# Mutating a nanobody against a DUF3572 domain-containing protein

The target is a DUF3572 domain-containing protein from Alphaproteobacteria.

Target sequence: MTRSVETPPGGAAHGLAIQGLSFIAEDMDRLGQFLALSGFGPAELRARAGDPAFLGGVLDFLLSDEALVVAFADWAAVDPASVLALRQKLPGGSIE

Starting nanobody, numbered sequentially rather than by an antibody scheme: EVQLVESGGGLVQAGGSLRLSCVASGITIRNNAMAWYRQPPGNERDWVATIIGGWTDYADSVKGRFTVSRDNAKNTLYLQMNSLEPEDTATYYCWDFNYEIWGQGTLVTVSS

The two are predicted to dock like this:
């Protein structure tokens, strides 16, 4: 019996956000837009990849554009609604 | 079980090359953010290289000499180390940001 992929120790939101960062970093134009909007230089990627607040910002960037979040969800094989739901598990989530 | 296993370390003369491997089992590393660290004898673990999607970055001390890459078909992360120097002597570890796990390490010794 093949074992299912386990939830990462940091939780499903952490894992999804790391995948979000990887998705962004596959396209240098998209990465550039993310860095410009967030005010970070490239060195911040390595320094902050484990930081929950930074990871929340990754999902916020994806959620800011419907076409972008749908593309990410397809790439990650998740429901687009899950991205919004899991964003709320990271610091700075919307209160709605 | 989920684990990372490093290999490819050994004794090498200064100026030489080695390629380290980090094989993942129990997980796929295809989309994971990953890094290499090293711990010189008697010192703290130092960052070496990071790969996130298509983006890579390196510590200044190894830039131009080391290259991080991965082969998704083999579920393996690599570190190509060229122009090795005695100060590169360390135990090298891979790190997976998604699973927050370390490998067991592989020792690299660079003799002058």
């Amino acid at each position: 019996m093949t074992r299912s992929v386990e939830t990462p120790p940091g939780g499903a939101a952490h894992g999804l956000a790391i995948q979000g960062l990887s998705f962004i970093a596959e396209d240098m134009d998209r990465l550039g837009q993310f860095l410009a909007l967030s005010g970070f230089g490239p060195a911040e990627l390595r320094a902050r990849a484990g930081d929950p607040a930074f990871l929340g910002g990754v999902l916020d960037f994806l959620l800011s554009d419907e076409a972008l979040v749908v593309a990410f969800a397809d790439w990650a094989a998740v429901d687009p609604a899950s991205v919004l739901a899991l964003r709320q598990k990271l610091p700075g989530g919307s209160i709605e | 079980e989920v684990q990372l296993v490093e290999s490819g370390g050994g004794l090498v003369q200064a100026g030489g090359s080695l390629r380290l491997s980090c094989v993942a089992s129990g997980i796929t590393i295809r989309n994971n953010a990953m890094a290499w660290y090293r711990q010189p004898p008697g010192n703290e673990r130092d960052w070496v290289a990071t790969i996130i999607g298509g983006w890579t970055d390196y510590a200044d001390s190894v830039k131009g000499r080391f290259t991080v890459s991965r082969d998704n078909a083999k579920n393996t992360l690599y570190l190509q180390m060229n122009s090795l120097e005695p100060e590169d002597t360390a135990t090298y570890y891979c790190w997976d940001f998604n699973y927050e796990i370390w490998g067991q390490g592989t020792l690299v010794t660079v003799s002058s």

All structures and binding outcomes here are computed predictions, with no affinity measurements behind them.

## Step 1: W55Y and Y99H

Binder W55, in CDR2, packs against target L31, P42, L45 and R46, while Y99 in CDR3 only grazes target V5, E6, P8 and P9. They become tyrosine and histidine.

The modelled interface deteriorates, and the starting design remains the baseline. The variant has no reliable pose. A smaller ring may cover the largely hydrophobic patch less well than tryptophan, but either mutation could be responsible.

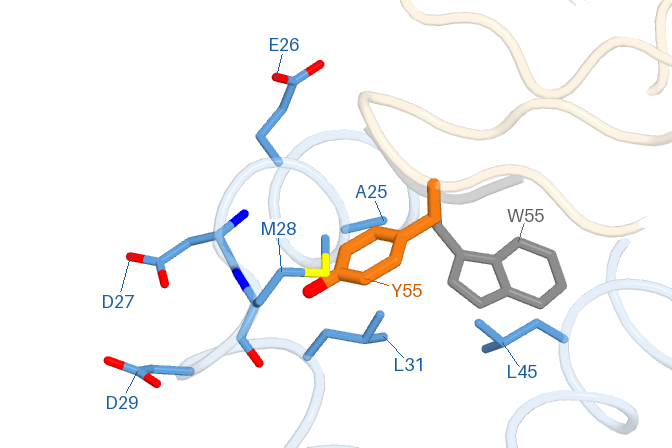
W55Y overlaid on the baseline pose near target M28, L31 and L45, with the old side chain gray, the new one orange and target residues blue. The close-ups each come from a single predicted structure, whose polar contacts are dashed; the text follows the consensus of the predictions, so the two can differ.

## Step 2: N98G

In CDR3, binder N98 rests against target I18. Glycine removes its side chain.

The modelled interface improves greatly, and N98G enters the baseline. G98 lightly brushes target P8, H14, G15 and I18, and neighbouring binder F97 now packs against I18. Removing the side chain probably lets the loop settle closer to the helix, bringing an aromatic ring onto a hydrophobic residue.

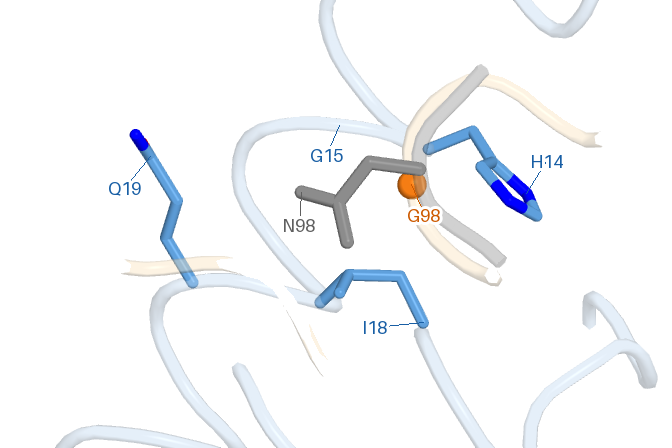
N98G beside target H14, G15, I18 and Q19.

## Step 3: G53A and Y99F

Binder G53 in CDR2 skims target S22, A25 and E26, and Y99 now lies against target P8. The mutations add a methyl group to the first and take the hydroxyl from the second.

Together they make the modelled interface deteriorate sharply, and both are dropped. No dependable pose emerges. Position 53 may lack room for a side chain, though the lost hydroxyl could also matter.

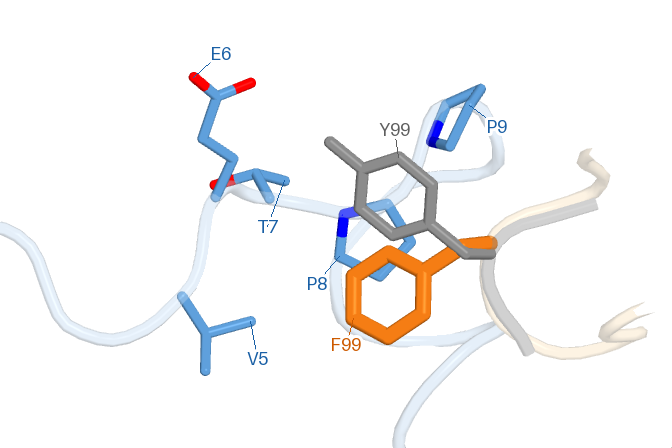
Y99F overlaid on the baseline pose near target T7, P8 and P9.

## Step 4: N31L

Binder N31, in CDR1, packs against target Q19 and W75 and hydrogen-bonds through its backbone to target S22. Leucine replaces the amide with a hydrocarbon of similar size.

The modelled interface improves, so N31L is carried forward. The leucine makes no persistent target contact in this prediction, while binder F97 gains packing against target R46. A nonpolar side chain plausibly suits the neighbourhood of W75, but its contacts here do not explain the gain.

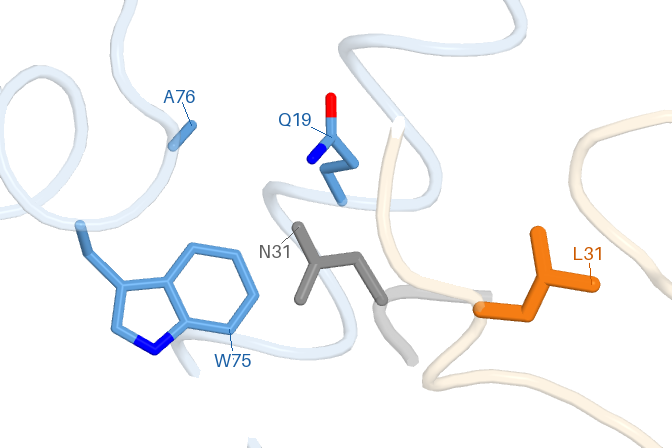
N31L near target Q19, W75 and A76.

## Step 5: I29P and I101L

Neither binder I29 in CDR1 nor I101 in CDR3 touches the target consistently. They become proline and leucine.

A large deterioration of the modelled interface follows, and the baseline stays. Both positions remain out of steady contact. Binder I52 gains packing against target L45, and F97 loses it against target R46. These shifts hardly account for so large a loss. Proline might distort CDR1, but it is not tested separately.

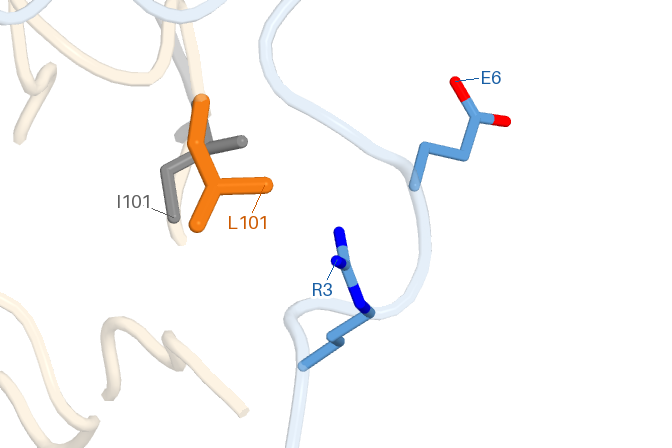
I101L near target R3 and E6.

## Step 6: E100L

Binder E100 in CDR3 packs against target H14. Leucine removes its negative charge.

The modelled interface deteriorates severely, and E100 is retained. The variant cannot be placed with confidence. A carboxylate may suit the polar histidine or help shape CDR3 in a way that leucine cannot.

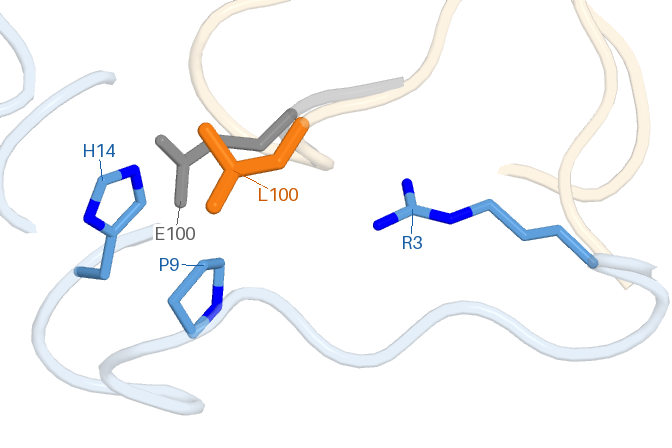
E100L overlaid on the baseline pose near target R3, P9 and H14.

## Step 7: A33S and I101Y

Binder A33 in CDR1 lightly touches target I18 and S22, whereas I101 has no lasting contact. Serine adds a hydroxyl at 33, and tyrosine a bulky ring at 101.

With this pair the modelled interface deteriorates heavily, leaving the baseline as it is. The pose is uncertain. A polar group beside target I18 could be costly, as could a ring that disturbs CDR3.

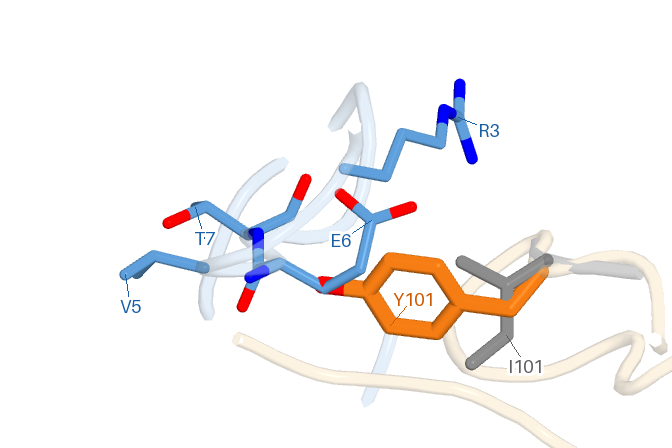
I101Y overlaid on the baseline pose near target R3, V5, E6 and T7.

## Step 8: G54R

Binder G54 in CDR2 forms a backbone-to-backbone hydrogen bond with target A25. Arginine adds a long, positively charged side chain.

The modelled interface holds about level, and the baseline keeps glycine. R54 preserves the bond and packs against target E26, while binder A33 gains a backbone hydrogen bond to target S22. There seems to be room for arginine, but the added contacts bring no clear benefit.

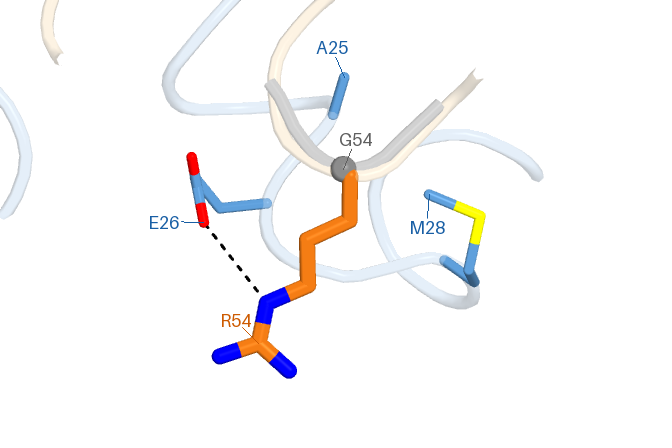
G54R beside target A25, E26 and M28.

## Step 9: I52V

Binder I52 in CDR2 packs against target L21. Valine is similarly branched but one carbon shorter.

The modelled interface deteriorates dramatically, so isoleucine stays. No trustworthy pose is found. The extra carbon probably fills space against L21, and even a conservative mutation can be costly where packing is snug.

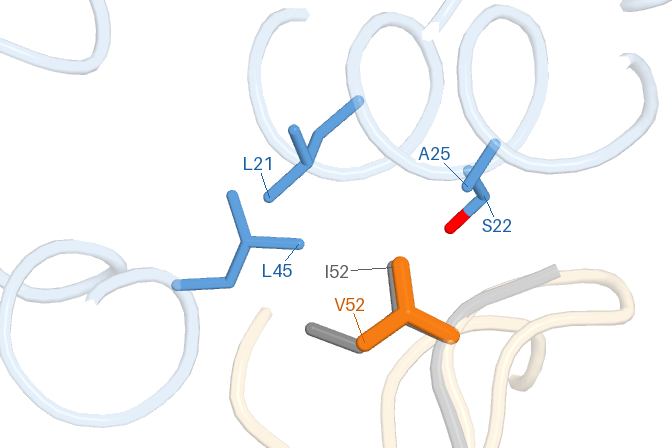
I52V overlaid on the baseline pose near target L21, A25 and L45.

## Step 10: N32S and G54R

Binder N32 in CDR1 rests on target W75, and G54 has its backbone bond to target A25. Serine shortens the first, and arginine again replaces the second.

The modelled interface improves, and both mutations join the baseline. Binder S32 and L31 now make backbone hydrogen bonds to target S22. R54 keeps the A25 bond, packs against target E26, hydrogen-bonds to its backbone and forms a salt bridge with it.

Since G54R alone changes little, the gain appears to need N32S, either by itself or together with arginine. The smaller residue may let CDR1 seat better on the helix.

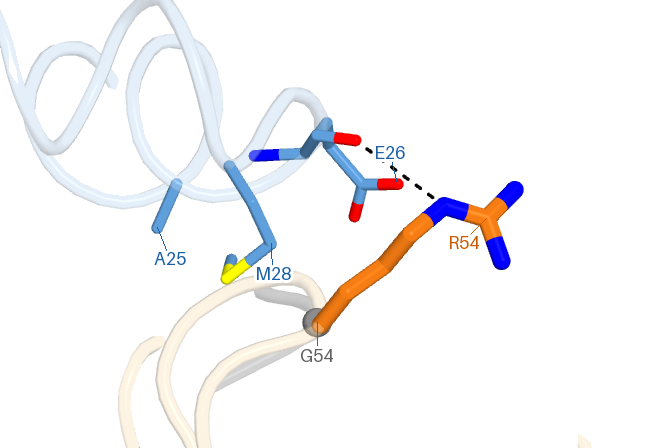
G54R near target A25, E26 and M28.

## Step 11: G53T

Binder G53 still just brushes target S22, A25 and E26. Threonine introduces a branched, polar side chain.

Here the modelled interface deteriorates drastically, and the mutation is discarded. The variant has no convincing pose. Glycine's light contacts probably reflect a backbone lying too close to the helix for a side chain, or a turn that needs its flexibility.

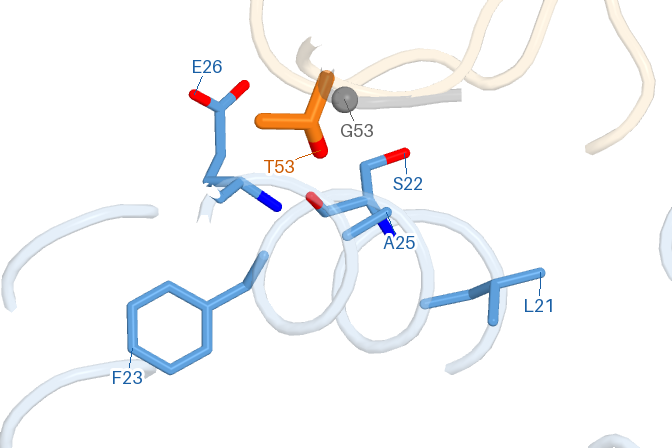
G53T overlaid on the baseline pose near target S22, A25 and E26.

## Step 12: G53N and Y99H

Binder G53 skirts the same helix, and Y99 packs against target T7 and P8. They become asparagine and histidine.

The result is a steep deterioration of the modelled interface, and neither is kept. The pose is unresolved. Every replacement of G53 tried fares badly, which is consistent with a need for glycine, although Y99H may contribute.

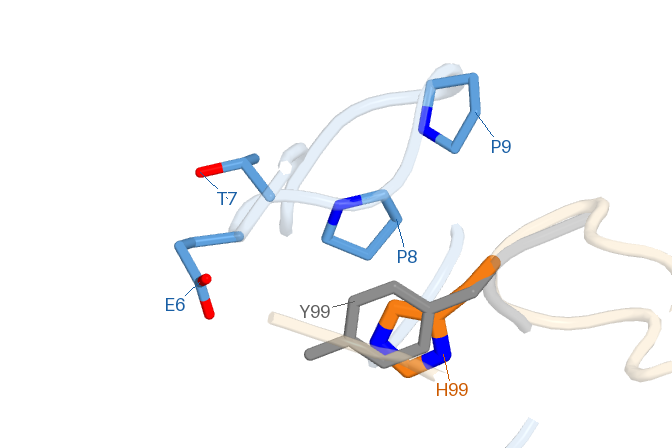
Y99H overlaid on the baseline pose near target T7, P8 and P9.

## Step 13: T50I

Binder T50 in CDR2 makes only glancing contact with target R46. Isoleucine is larger and nonpolar.

The modelled interface is essentially unchanged, and the baseline keeps T50. I50 packs against R46, but binder F97 stops doing so. One contact seems simply to replace another.

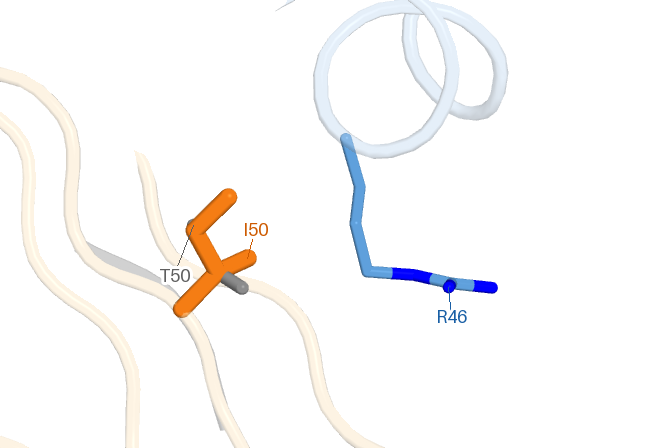
T50I beside target R46.

## Step 14: L31F

In the current baseline, binder L31 packs against target Q19, W75 and A76, and its backbone bonds to target S22. Phenylalanine offers a larger hydrophobic surface.

The modelled interface deteriorates, and leucine stays. F31 keeps all these contacts, but binder R30 loses its hydrogen bond to the backbone of target W75. The ring may nudge its neighbour out of place.

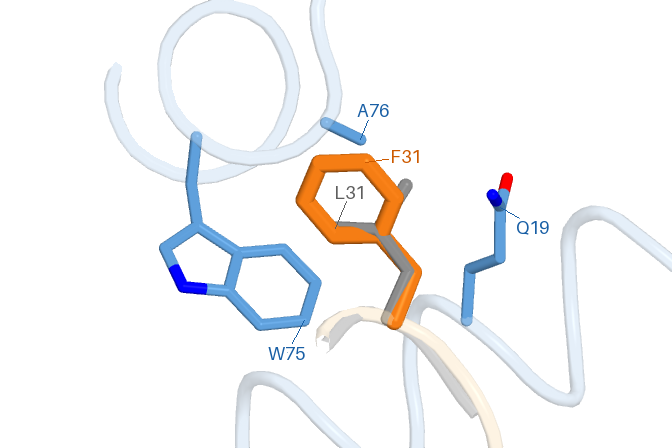
L31F beside target Q19, W75 and A76.

## Step 15: L31I

Binder L31, with the same packing and backbone bond, now becomes its isomer isoleucine.

Little changes in the modelled interface, so the baseline stands. I31 still packs against target Q19, W75 and A76, though neither it nor binder S32 keeps a backbone bond to target S22. This suggests that an aliphatic side chain of this size matters more than those bonds.

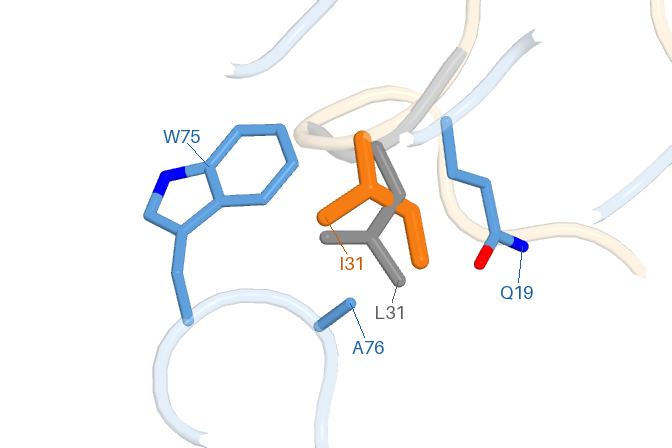
L31I beside target Q19, W75 and A76.

## Step 16: D57A and G98F

Binder D57 in CDR2 grazes target A43, and G98 brushes target P8, H14, G15 and I18. Alanine removes a charge, while phenylalanine adds a ring.

The modelled interface deteriorates a great deal, and both are set aside. The nanobody adopts a different pose, with A57 against target A36 and F98 just reaching target A25. The ring probably cannot fit the original site, although D57A may share the blame.

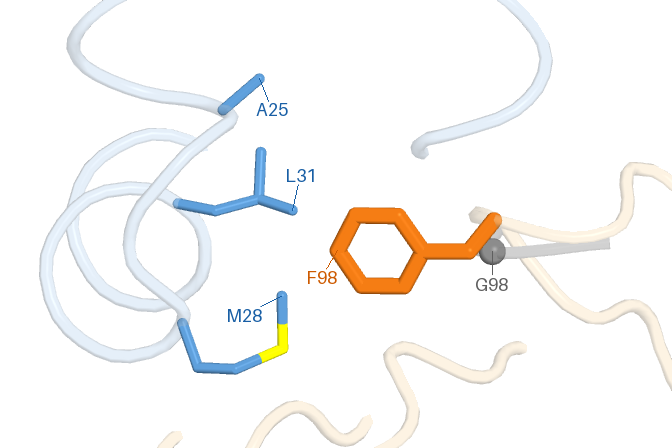
G98F near target A25, M28 and L31, with the two binders superposed.

## Step 17: G98L

Binder G98, in light contact with target P8, H14, G15 and I18, now changes alone to leucine.

The modelled interface deteriorates, and glycine is retained. L98 packs against target G15 and I18, but binder F97 loses its backbone hydrogen bond to target H14. As with asparagine, a side chain here seems to keep F97 from its best position.

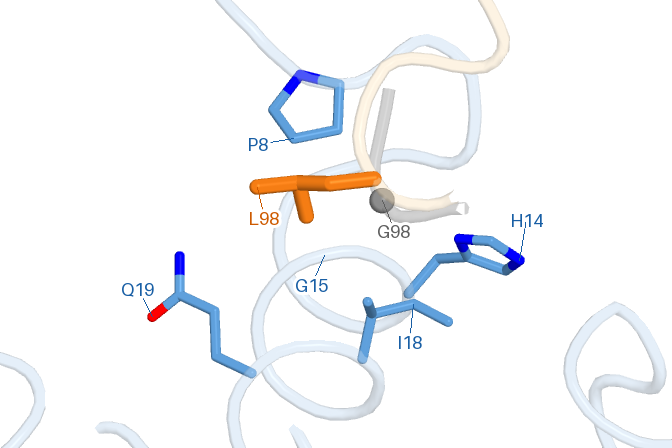
G98L beside target P8, H14, G15 and I18.

## Step 18: I101V

Binder I101 has no steady contact with the target. Valine trims it by one carbon.

The modelled interface stays much the same, as does the baseline. V101 also makes no lasting contact, so there is probably little packing to lose.

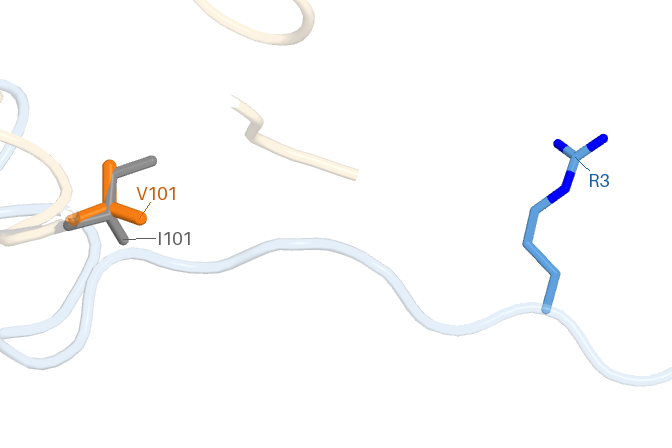
I101V near target R3.

## The resulting design

The best design is the baseline from step 10, carrying N31L, N32S, G54R and N98G. Its modelled interface is greatly improved over the start and is predicted with confidence.

Final sequence: EVQLVESGGGLVQAGGSLRLSCVASGITIRLSAMAWYRQPPGNERDWVATIIGRWTDYADSVKGRFTVSRDNAKNTLYLQMNSLEPEDTATYYCWDFGYEIWGQGTLVTVSS

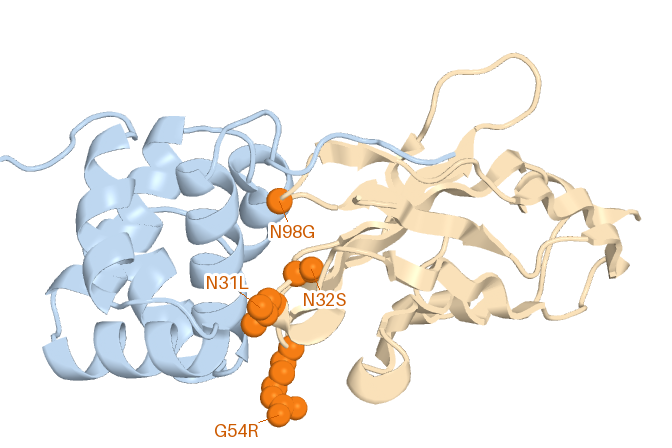
The final complex, with the target pale blue, the binder pale orange and the side chains that differ from the start as orange spheres.

## What this target wants from a binder

The predictions favor a close fit along the target helix from H14 to E26, with glycine at binder positions 53 and 98. Binder F97 covers target I18, R46 and A49 and bonds through its backbone to H14, which also contacts binder E100. The hydrophobic surface favors full-length I52 against target L21 and A25. Binder W55 covers target M28, L31, P42 and L45, and Y99 rests on target T7 and P8, though neither is mutated alone.

In CDR1, the models favor leucine or isoleucine at 31, against target Q19, W75 and A76. They also favor a small serine at 32 paired with arginine at 54, which joins framework R70 in forming salt bridges to target E26.

The predictions argue against side chains at binder 53 and 98, shortening I52, an aromatic ring at 31 and leucine in place of E100. Added contacts at 50 or 98 bring no predicted gain when neighbouring F97 loses one of its own.